Nanobody design against a putative thioredoxin from Methanosphaera stadtmanae

Starting nanobody: EVQLVESGGGLVEAGGSLRLSCVASGLNLSHVPMAWFRQVPGQEREFVSHITWNGGTPYYADSVKGRFTISRDNAKNAMYLQMNELKPDDTAVYYCAAIEALLNPDGRIVLRKFWGQGTQVTVSS

Target, a putative Methanosphaera stadtmanae thioredoxin: MVVLLEVFTSKNCPFCPKAIAAVEEAVKELGSQVEYKHYDVDEDVDKTMEYKIMSVPTIVVNGRVAFRDAPEPKRLISKIKRNMK

Here is the predicted structure of the unmutated complex.
Amino acid sequence: MVVLLEVFTSKNCPFCPKAIAAVEEAVKELGSQVEYKHYDVDEDVDKTMEYKIMSVPTIVVNGRVAFRDAPEPKRLISKIKRNMK
Amino acid sequence: EVQLVESGGGLVEAGGSLRLSCVASGLNLSHVPMAWFRQVPGQEREFVSHITWNGGTPYYADSVKGRFTISRDNAKNAMYLQMNELKPDDTAVYYCAAIEALLNPDGRIVLRKFWGQGTQVTVSS
Repeated sequence: MVVLLEVFTSKNCPFCPKAIAAVEEAVKELGSQVEYKHYDVDEDVDKTMEYKIMSVPTIVVNGRVAFRDAPEPKRLISKIKRNMK
Repeated sequence: EVQLVESGGGLVEAGGSLRLSCVASGLNLSHVPMAWFRQVPGQEREFVSHITWNGGTPYYADSVKGRFTISRDNAKNAMYLQMNELKPDDTAVYYCAAIEALLNPDGRIVLRKFWGQGTQVTVSS
């Protein structure tokens, strides 16, 4: 099963680079089992409103908000694996 | 206090046109993304269109693409939605929305979301 991993960031966001790095590490480790999409809240207003994003960085797994911070890669990978079932 | 006020709704025959306006006070629209949503009673709000402040291409939901045009007038602190070739399925309350991104002292970006009160659009067959 492929897990949809969506990351919301903005410009001038101090913690967003760390969140992106964790997501990229998870994508590298999990390969074809993850589909990754990156949204900018200033550009992707529809997605930002649809998922009710309240802050950035925010990481969404299979349409549900999973982290409102920049998690360690291991925590993110564990969360993604729980959503593969 | 931030307020978004929609206007321009009404009753129109199928195939007709309407132009919606959204005027803001307490928020400078020239630096925030703006969007139109619509809602039919008993359903969740549906995305219609959005426009950025930085010159990006406007984006439209598939159901309205080619018929609706979003624009902004920064001098009037306003956003518009030109609706052409209206269909009965376009009947809804139309809401203007804006997102303000604020940097908290802790380094996180918090989003403040603003909604207008809505304007009714009714398309008769």

The nanobody sits with CDR3 along the target's Ile53 to Val56 loop, reaching Cys13, Pro14 and Phe15. CDR1 and CDR2 face the target's Asp42 and Glu43, while the binder's framework residues Phe37, Phe47 and Trp115 cover the helix carrying Asp46 and Met49. Numbering is sequential along each chain, with no antibody scheme. All structures and binding effects here are computed, not measured. Each variant is made from, and compared with, the best so far, called the working design.

1. The binder's His50, in CDR2, hydrogen-bonds to the target's Glu43 backbone and rests against Val45. What does H50F do? Prediction: the variant is less likely to bind, by the model. No reliable pose emerges, but phenylalanine cannot make that hydrogen bond, which may explain the loss.

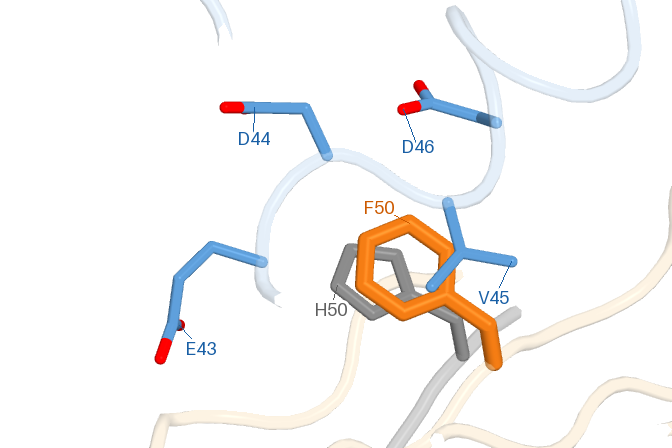
H50F near the target's Glu43, Val45 and Asp46, with the old side chain gray, the new one orange and target residues blue. Each close-up shows one of several predicted models, with close polar atoms joined by dashes; the text goes by what most predictions agree on, which may be fewer bonds.

2. Leu111, in the binder's CDR3, lies against the target's Val41, Ile53 and Met54, pairing backbone to backbone with Met54. How does L111N fare? Prediction: it greatly destabilizes the complex. The model cannot place it confidently; a polar amide probably suits these greasy neighbors poorly.

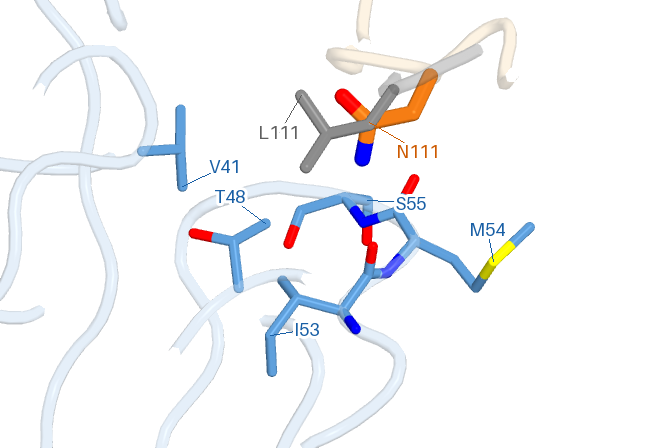
L111N overlaid on the earlier pose, near the target's Val41, Ile53 and Met54.

3. What if L111D puts an acid in the same leucine's place, among the target's Val41, Ile53 and Met54? Prediction: the variant is expected to be a far weaker binder. Its pose is uncertain, and burying a charge here is likely costly.

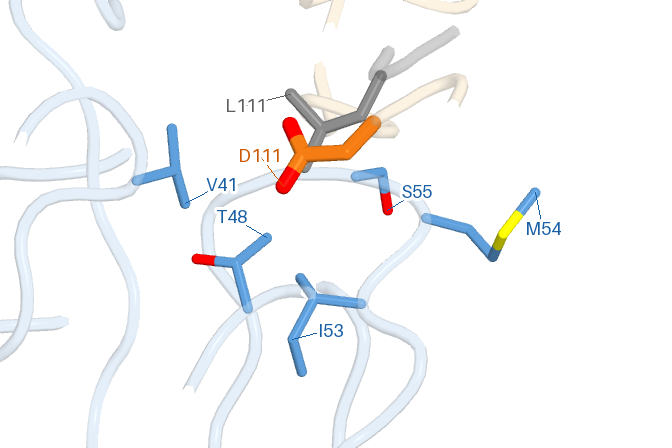
L111D overlaid on the earlier pose, near the target's Val41, Ile53 and Met54.

4. The binder's Asp106, in CDR3, only grazes the target's Phe15. What comes of D106Y? Prediction: binding is about unchanged, and Asp106 stays. Tyrosine also just brushes Phe15, suggesting a peripheral position.

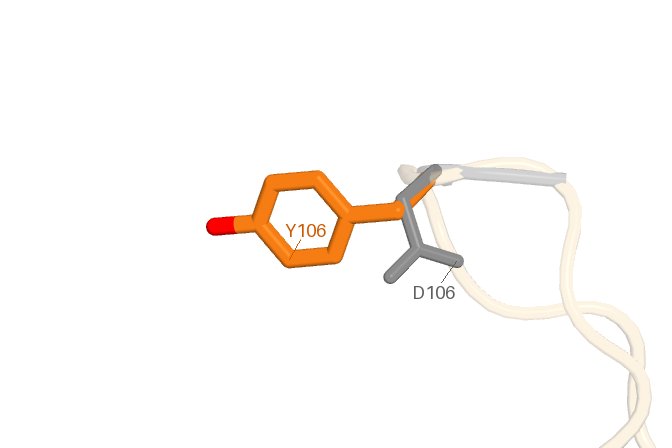
D106Y, with no target residue close enough to draw.

5. Pro33, in the binder's CDR1, touches the target's Asp42 and Val45. What is the effect of P33H? Prediction: the variant binds worse. It has no dependable pose to inspect, though the larger ring may crowd this spot.

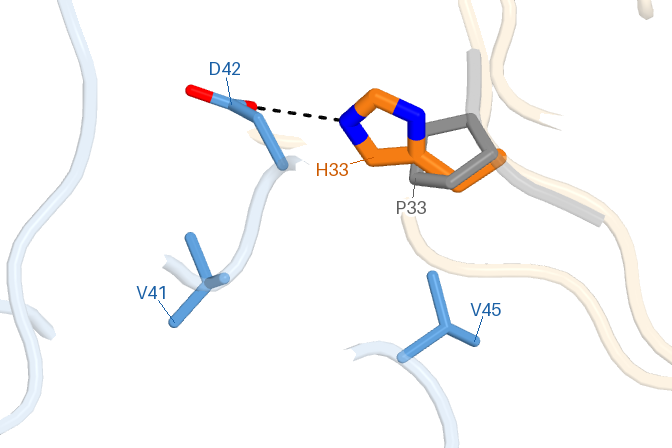
P33H beside the target's Val41, Asp42 and Val45.

6. How does L111Y, an aromatic replacement for the binder's leucine, suit the target's Val41, Ile53 and Met54? Prediction: the variant is far inferior by the score. Its placement is unresolved; tyrosine is plausibly too bulky, and its hydroxyl may lack a partner.

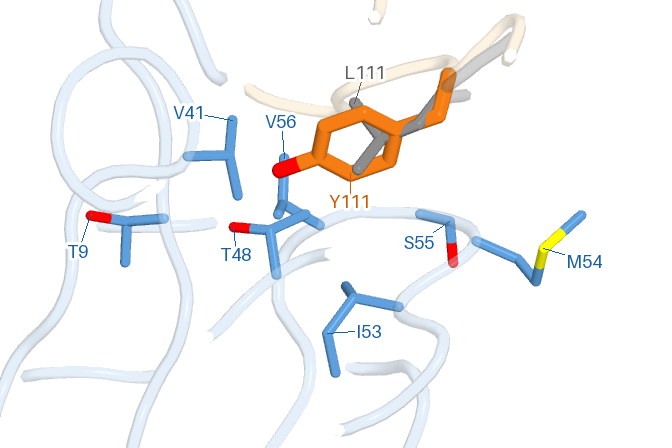
L111Y overlaid on the earlier pose, near the target's Val41, Ile53, Met54 and Val56.

7. And L111V, which shortens the side chain facing those same target residues? Prediction: it binds about as well, so Leu111 remains. Valine keeps leucine's contacts and backbone pairing and also touches the target's Ser55. A compact hydrocarbon seems sufficient.

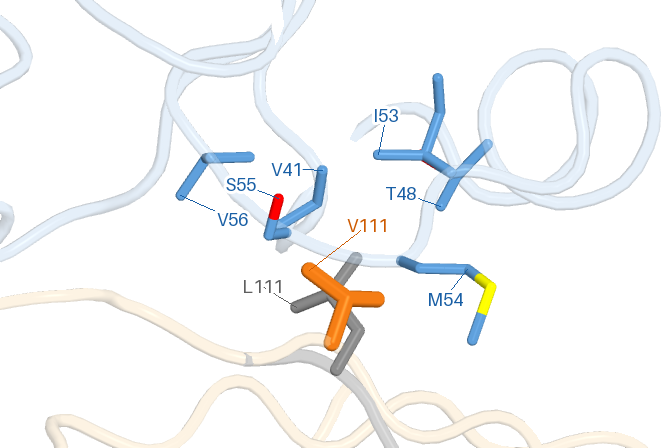
L111V among the target's Val41, Ile53, Met54 and Ser55.

8. What happens when P33T replaces the binder's proline beside the target's Asp42 and Val45? Prediction: it stabilizes the complex and becomes the working design. Thr33 hydrogen-bonds to Asp42, and the binder's Phe37 and Phe47 now reach Val45. His50 shifts its bond from the target's Glu43 backbone to that of Asp42, while Ile99 leaves the target's Thr48. A small hydrogen-bond donor, which proline is not, probably suits this acidic loop.

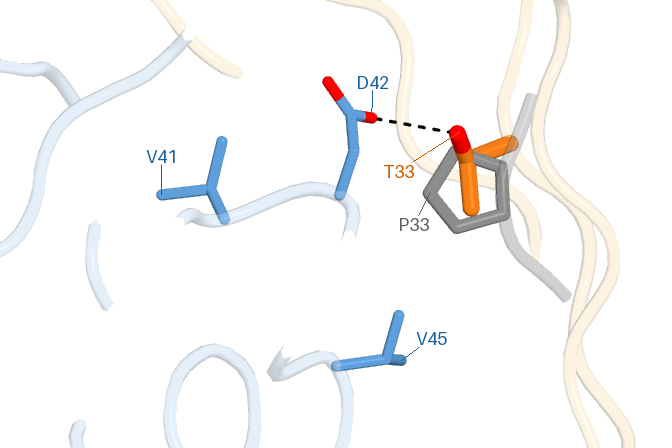
P33T beside the target's Val41, Asp42 and Val45.

9. With Thr33 in place, Leu111 still meets the target's Val41, Ile53 and Met54. How does L111D do now? Prediction: the variant is much less likely to bind, by the model. Again no pose is trustworthy, and the buried charge remains the likely cause.

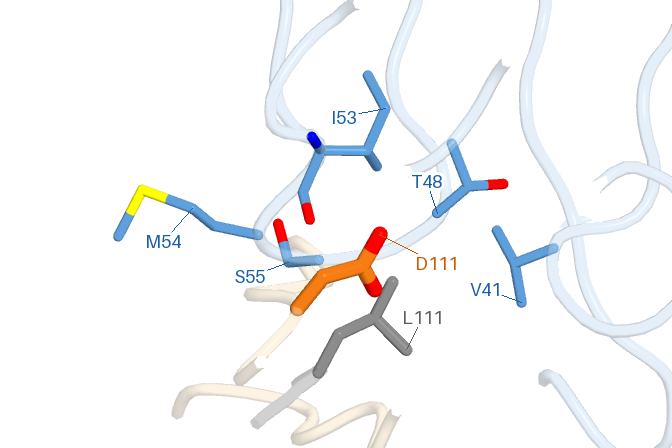
L111D laid onto the preceding design's pose, near the target's Val41, Ile53 and Met54.

10. The binder's Ile109, in CDR3, contacts the target's Cys13 and Val56 and pairs with the Val56 backbone. What does trimming it with I109V do? Prediction: the variant is expected to be a stronger binder, and it is carried forward. Valine keeps these contacts, and His50 regains its bond to the target's Glu43 backbone. The contacts do not clearly explain the gain.

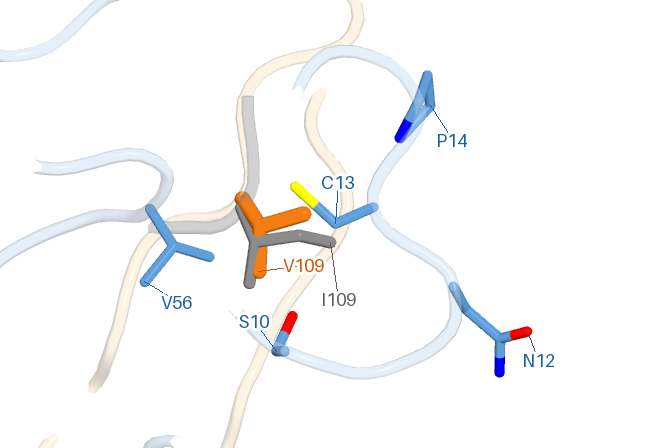
I109V near the target's Cys13, Pro14 and Val56.

11. Ala101, in the binder's CDR3, has no lasting contact with the target. What follows from A101Q? Prediction: the variant is superior by the score and becomes the working design. Gln101 hydrogen-bonds to the target's Ser10 and Asp42, although His50 loses its Glu43 backbone bond. The longer amide side chain apparently reaches polar partners that alanine cannot.

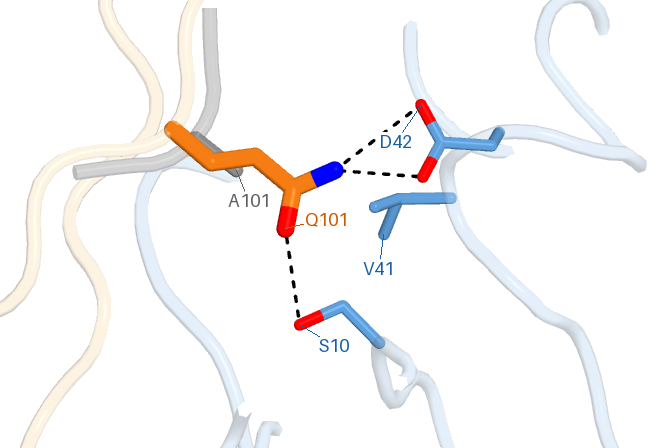
A101Q near the target's Ser10, Val41 and Asp42.

12. L111F offers a ring without a hydroxyl where the binder's leucine meets the target's Val41, Ile53 and Met54. What results? Prediction: the complex is greatly destabilized. Phenylalanine keeps those contacts and adds the target's Thr48, Ser55 and Val56, but Thr33 loses Asp42, and Phe37 and Phe47 lose Val45. The ring seems to wedge the rest of the binder away, so touching more residues need not mean fitting better.

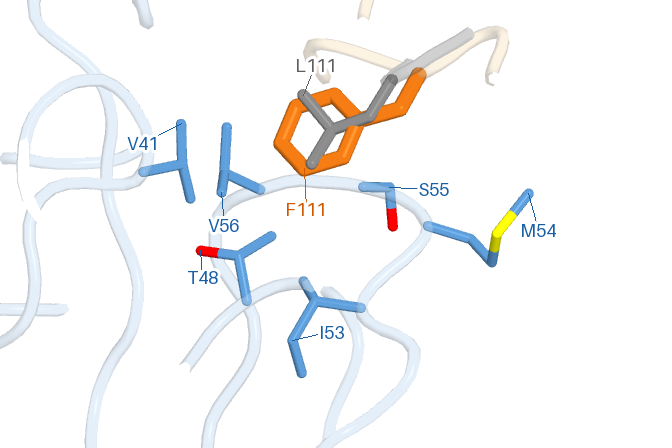
L111F among the target's Val41, Thr48, Ile53, Met54 and Val56.

13. In the working design, CDR2's Trp53 hydrogen-bonds to the target's Asp42, and CDR3's Asp106 skims Phe15. What do W53S and D106S do together? Prediction: the variant binds better, and both replacements are kept. Ser53 bonds to Asp42 through both backbone and side chain, Ser106 stays marginal, and Gln101 gives up Asp42. The added bonding may help, but neither replacement is tested alone, so neither can take the credit.

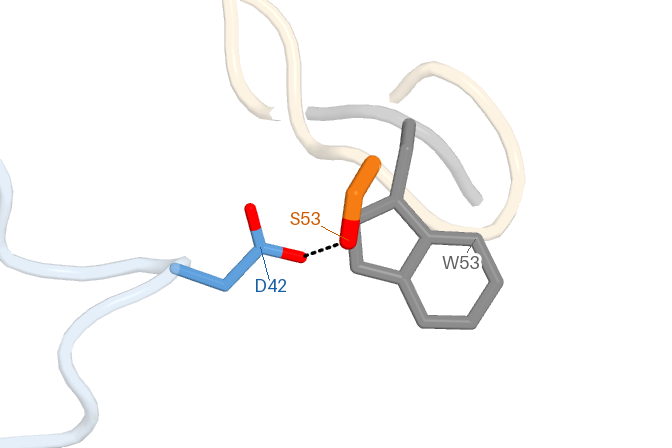
W53S beside the target's Asp42.

14. The binder's Thr33 hydrogen-bonds to the target's Asp42. What does T33W bring? Prediction: a much weaker binder is expected. Tryptophan leans on the target's Val45 and drops the Asp42 bond. Gln101 recovers Asp42, but His50 loses its bond to that residue's backbone, and Phe37 and Phe47 lose Val45. As with histidine here, bulk is the likely problem.

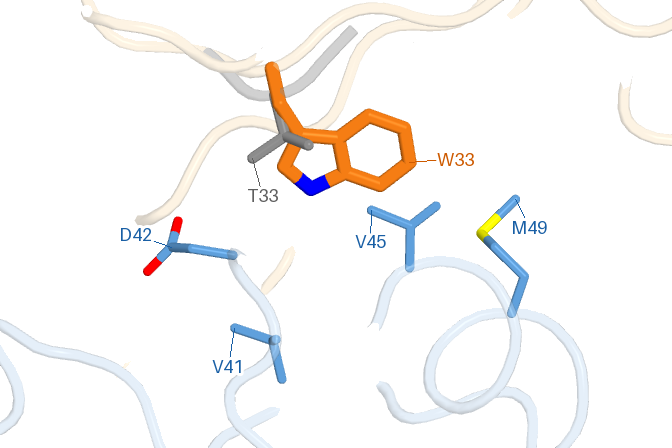
T33W near the target's Asp42, Val45 and Met49.

15. The binder's Lys113, in CDR3, lies along the target's Met49 and hydrogen-bonds to the Ile53 backbone. How does K113H compare? Prediction: it binds worse. Histidine keeps both contacts and adds the target's Thr48 and Lys52, while Ala97 and Ile99 gain helix contacts. However, Phe47 leaves Val45, and His50 trades its Asp42 backbone bond for one to Glu43. The stiffer ring may shift the binder, though the contacts give no clear cause.

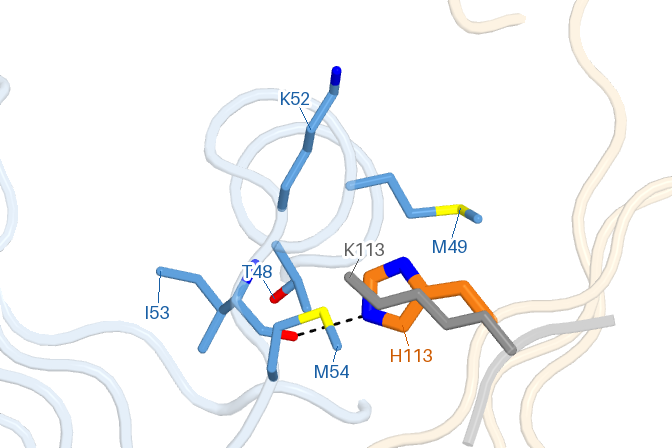
K113H near the target's Thr48, Met49, Lys52 and Ile53.

16. The binder's His50 now bonds to the target's Asp42 backbone and touches Glu43 and Val45. What does H50W do? Prediction: it strongly destabilizes the complex. Tryptophan spreads over the target's Glu43 through Asp46 without that bond. Gln101 regains Asp42, but Thr33 loses it, and Phe37 and Phe47 lose Val45. Like phenylalanine, this larger, greasier ring seems a poor substitute for histidine's polar contact.

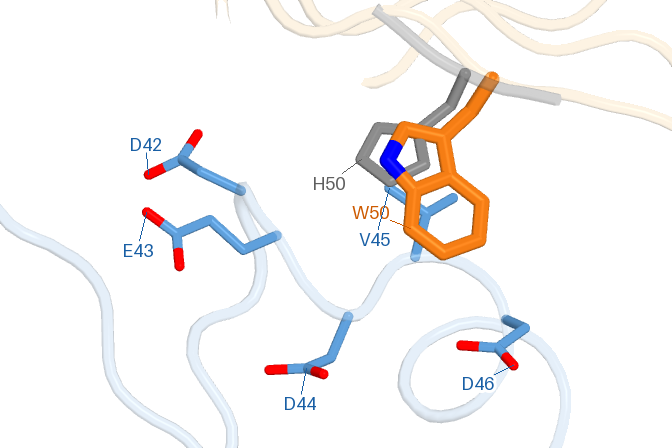
H50W along the target's Asp42 to Asp46.

The best design overall carries P33T, W53S, A101Q, D106S and I109V. It is predicted to bind far better than the starting nanobody, with a confidently modeled interface.

Final nanobody: EVQLVESGGGLVEAGGSLRLSCVASGLNLSHVTMAWFRQVPGQEREFVSHITSNGGTPYYADSVKGRFTISRDNAKNAMYLQMNELKPDDTAVYYCAAIEQLLNPSGRVVLRKFWGQGTQVTVSS

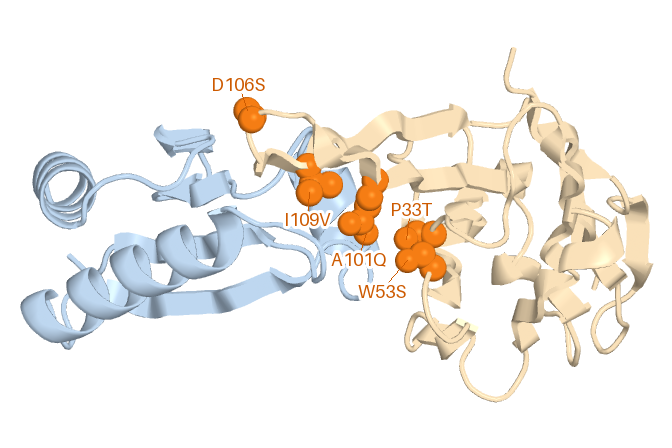
The final complex, with the target pale blue, the binder pale orange and side chains that differ from the start as orange spheres.

What does this target want from a binder? The predictions favor a CDR3 that pairs with the backbone of the target's Met54 and Val56, with valine at binder position 109 and leucine or valine at 111. Around the target's Asp42 they favor modestly sized hydrogen-bonding residues: Thr33, His50 and possibly Ser53, with Gln101 reaching the target's Ser10. The helix bearing Val45 and Met49 is covered by the binder's nonpolar Phe37, Phe47, Ile99 and Trp115, along with Lys113, where lysine is preferred to histidine. Position 106 appears tolerant. The predictions argue against polar, charged or aromatic side chains at 111, bulky rings at 33, and phenylalanine or tryptophan at 50.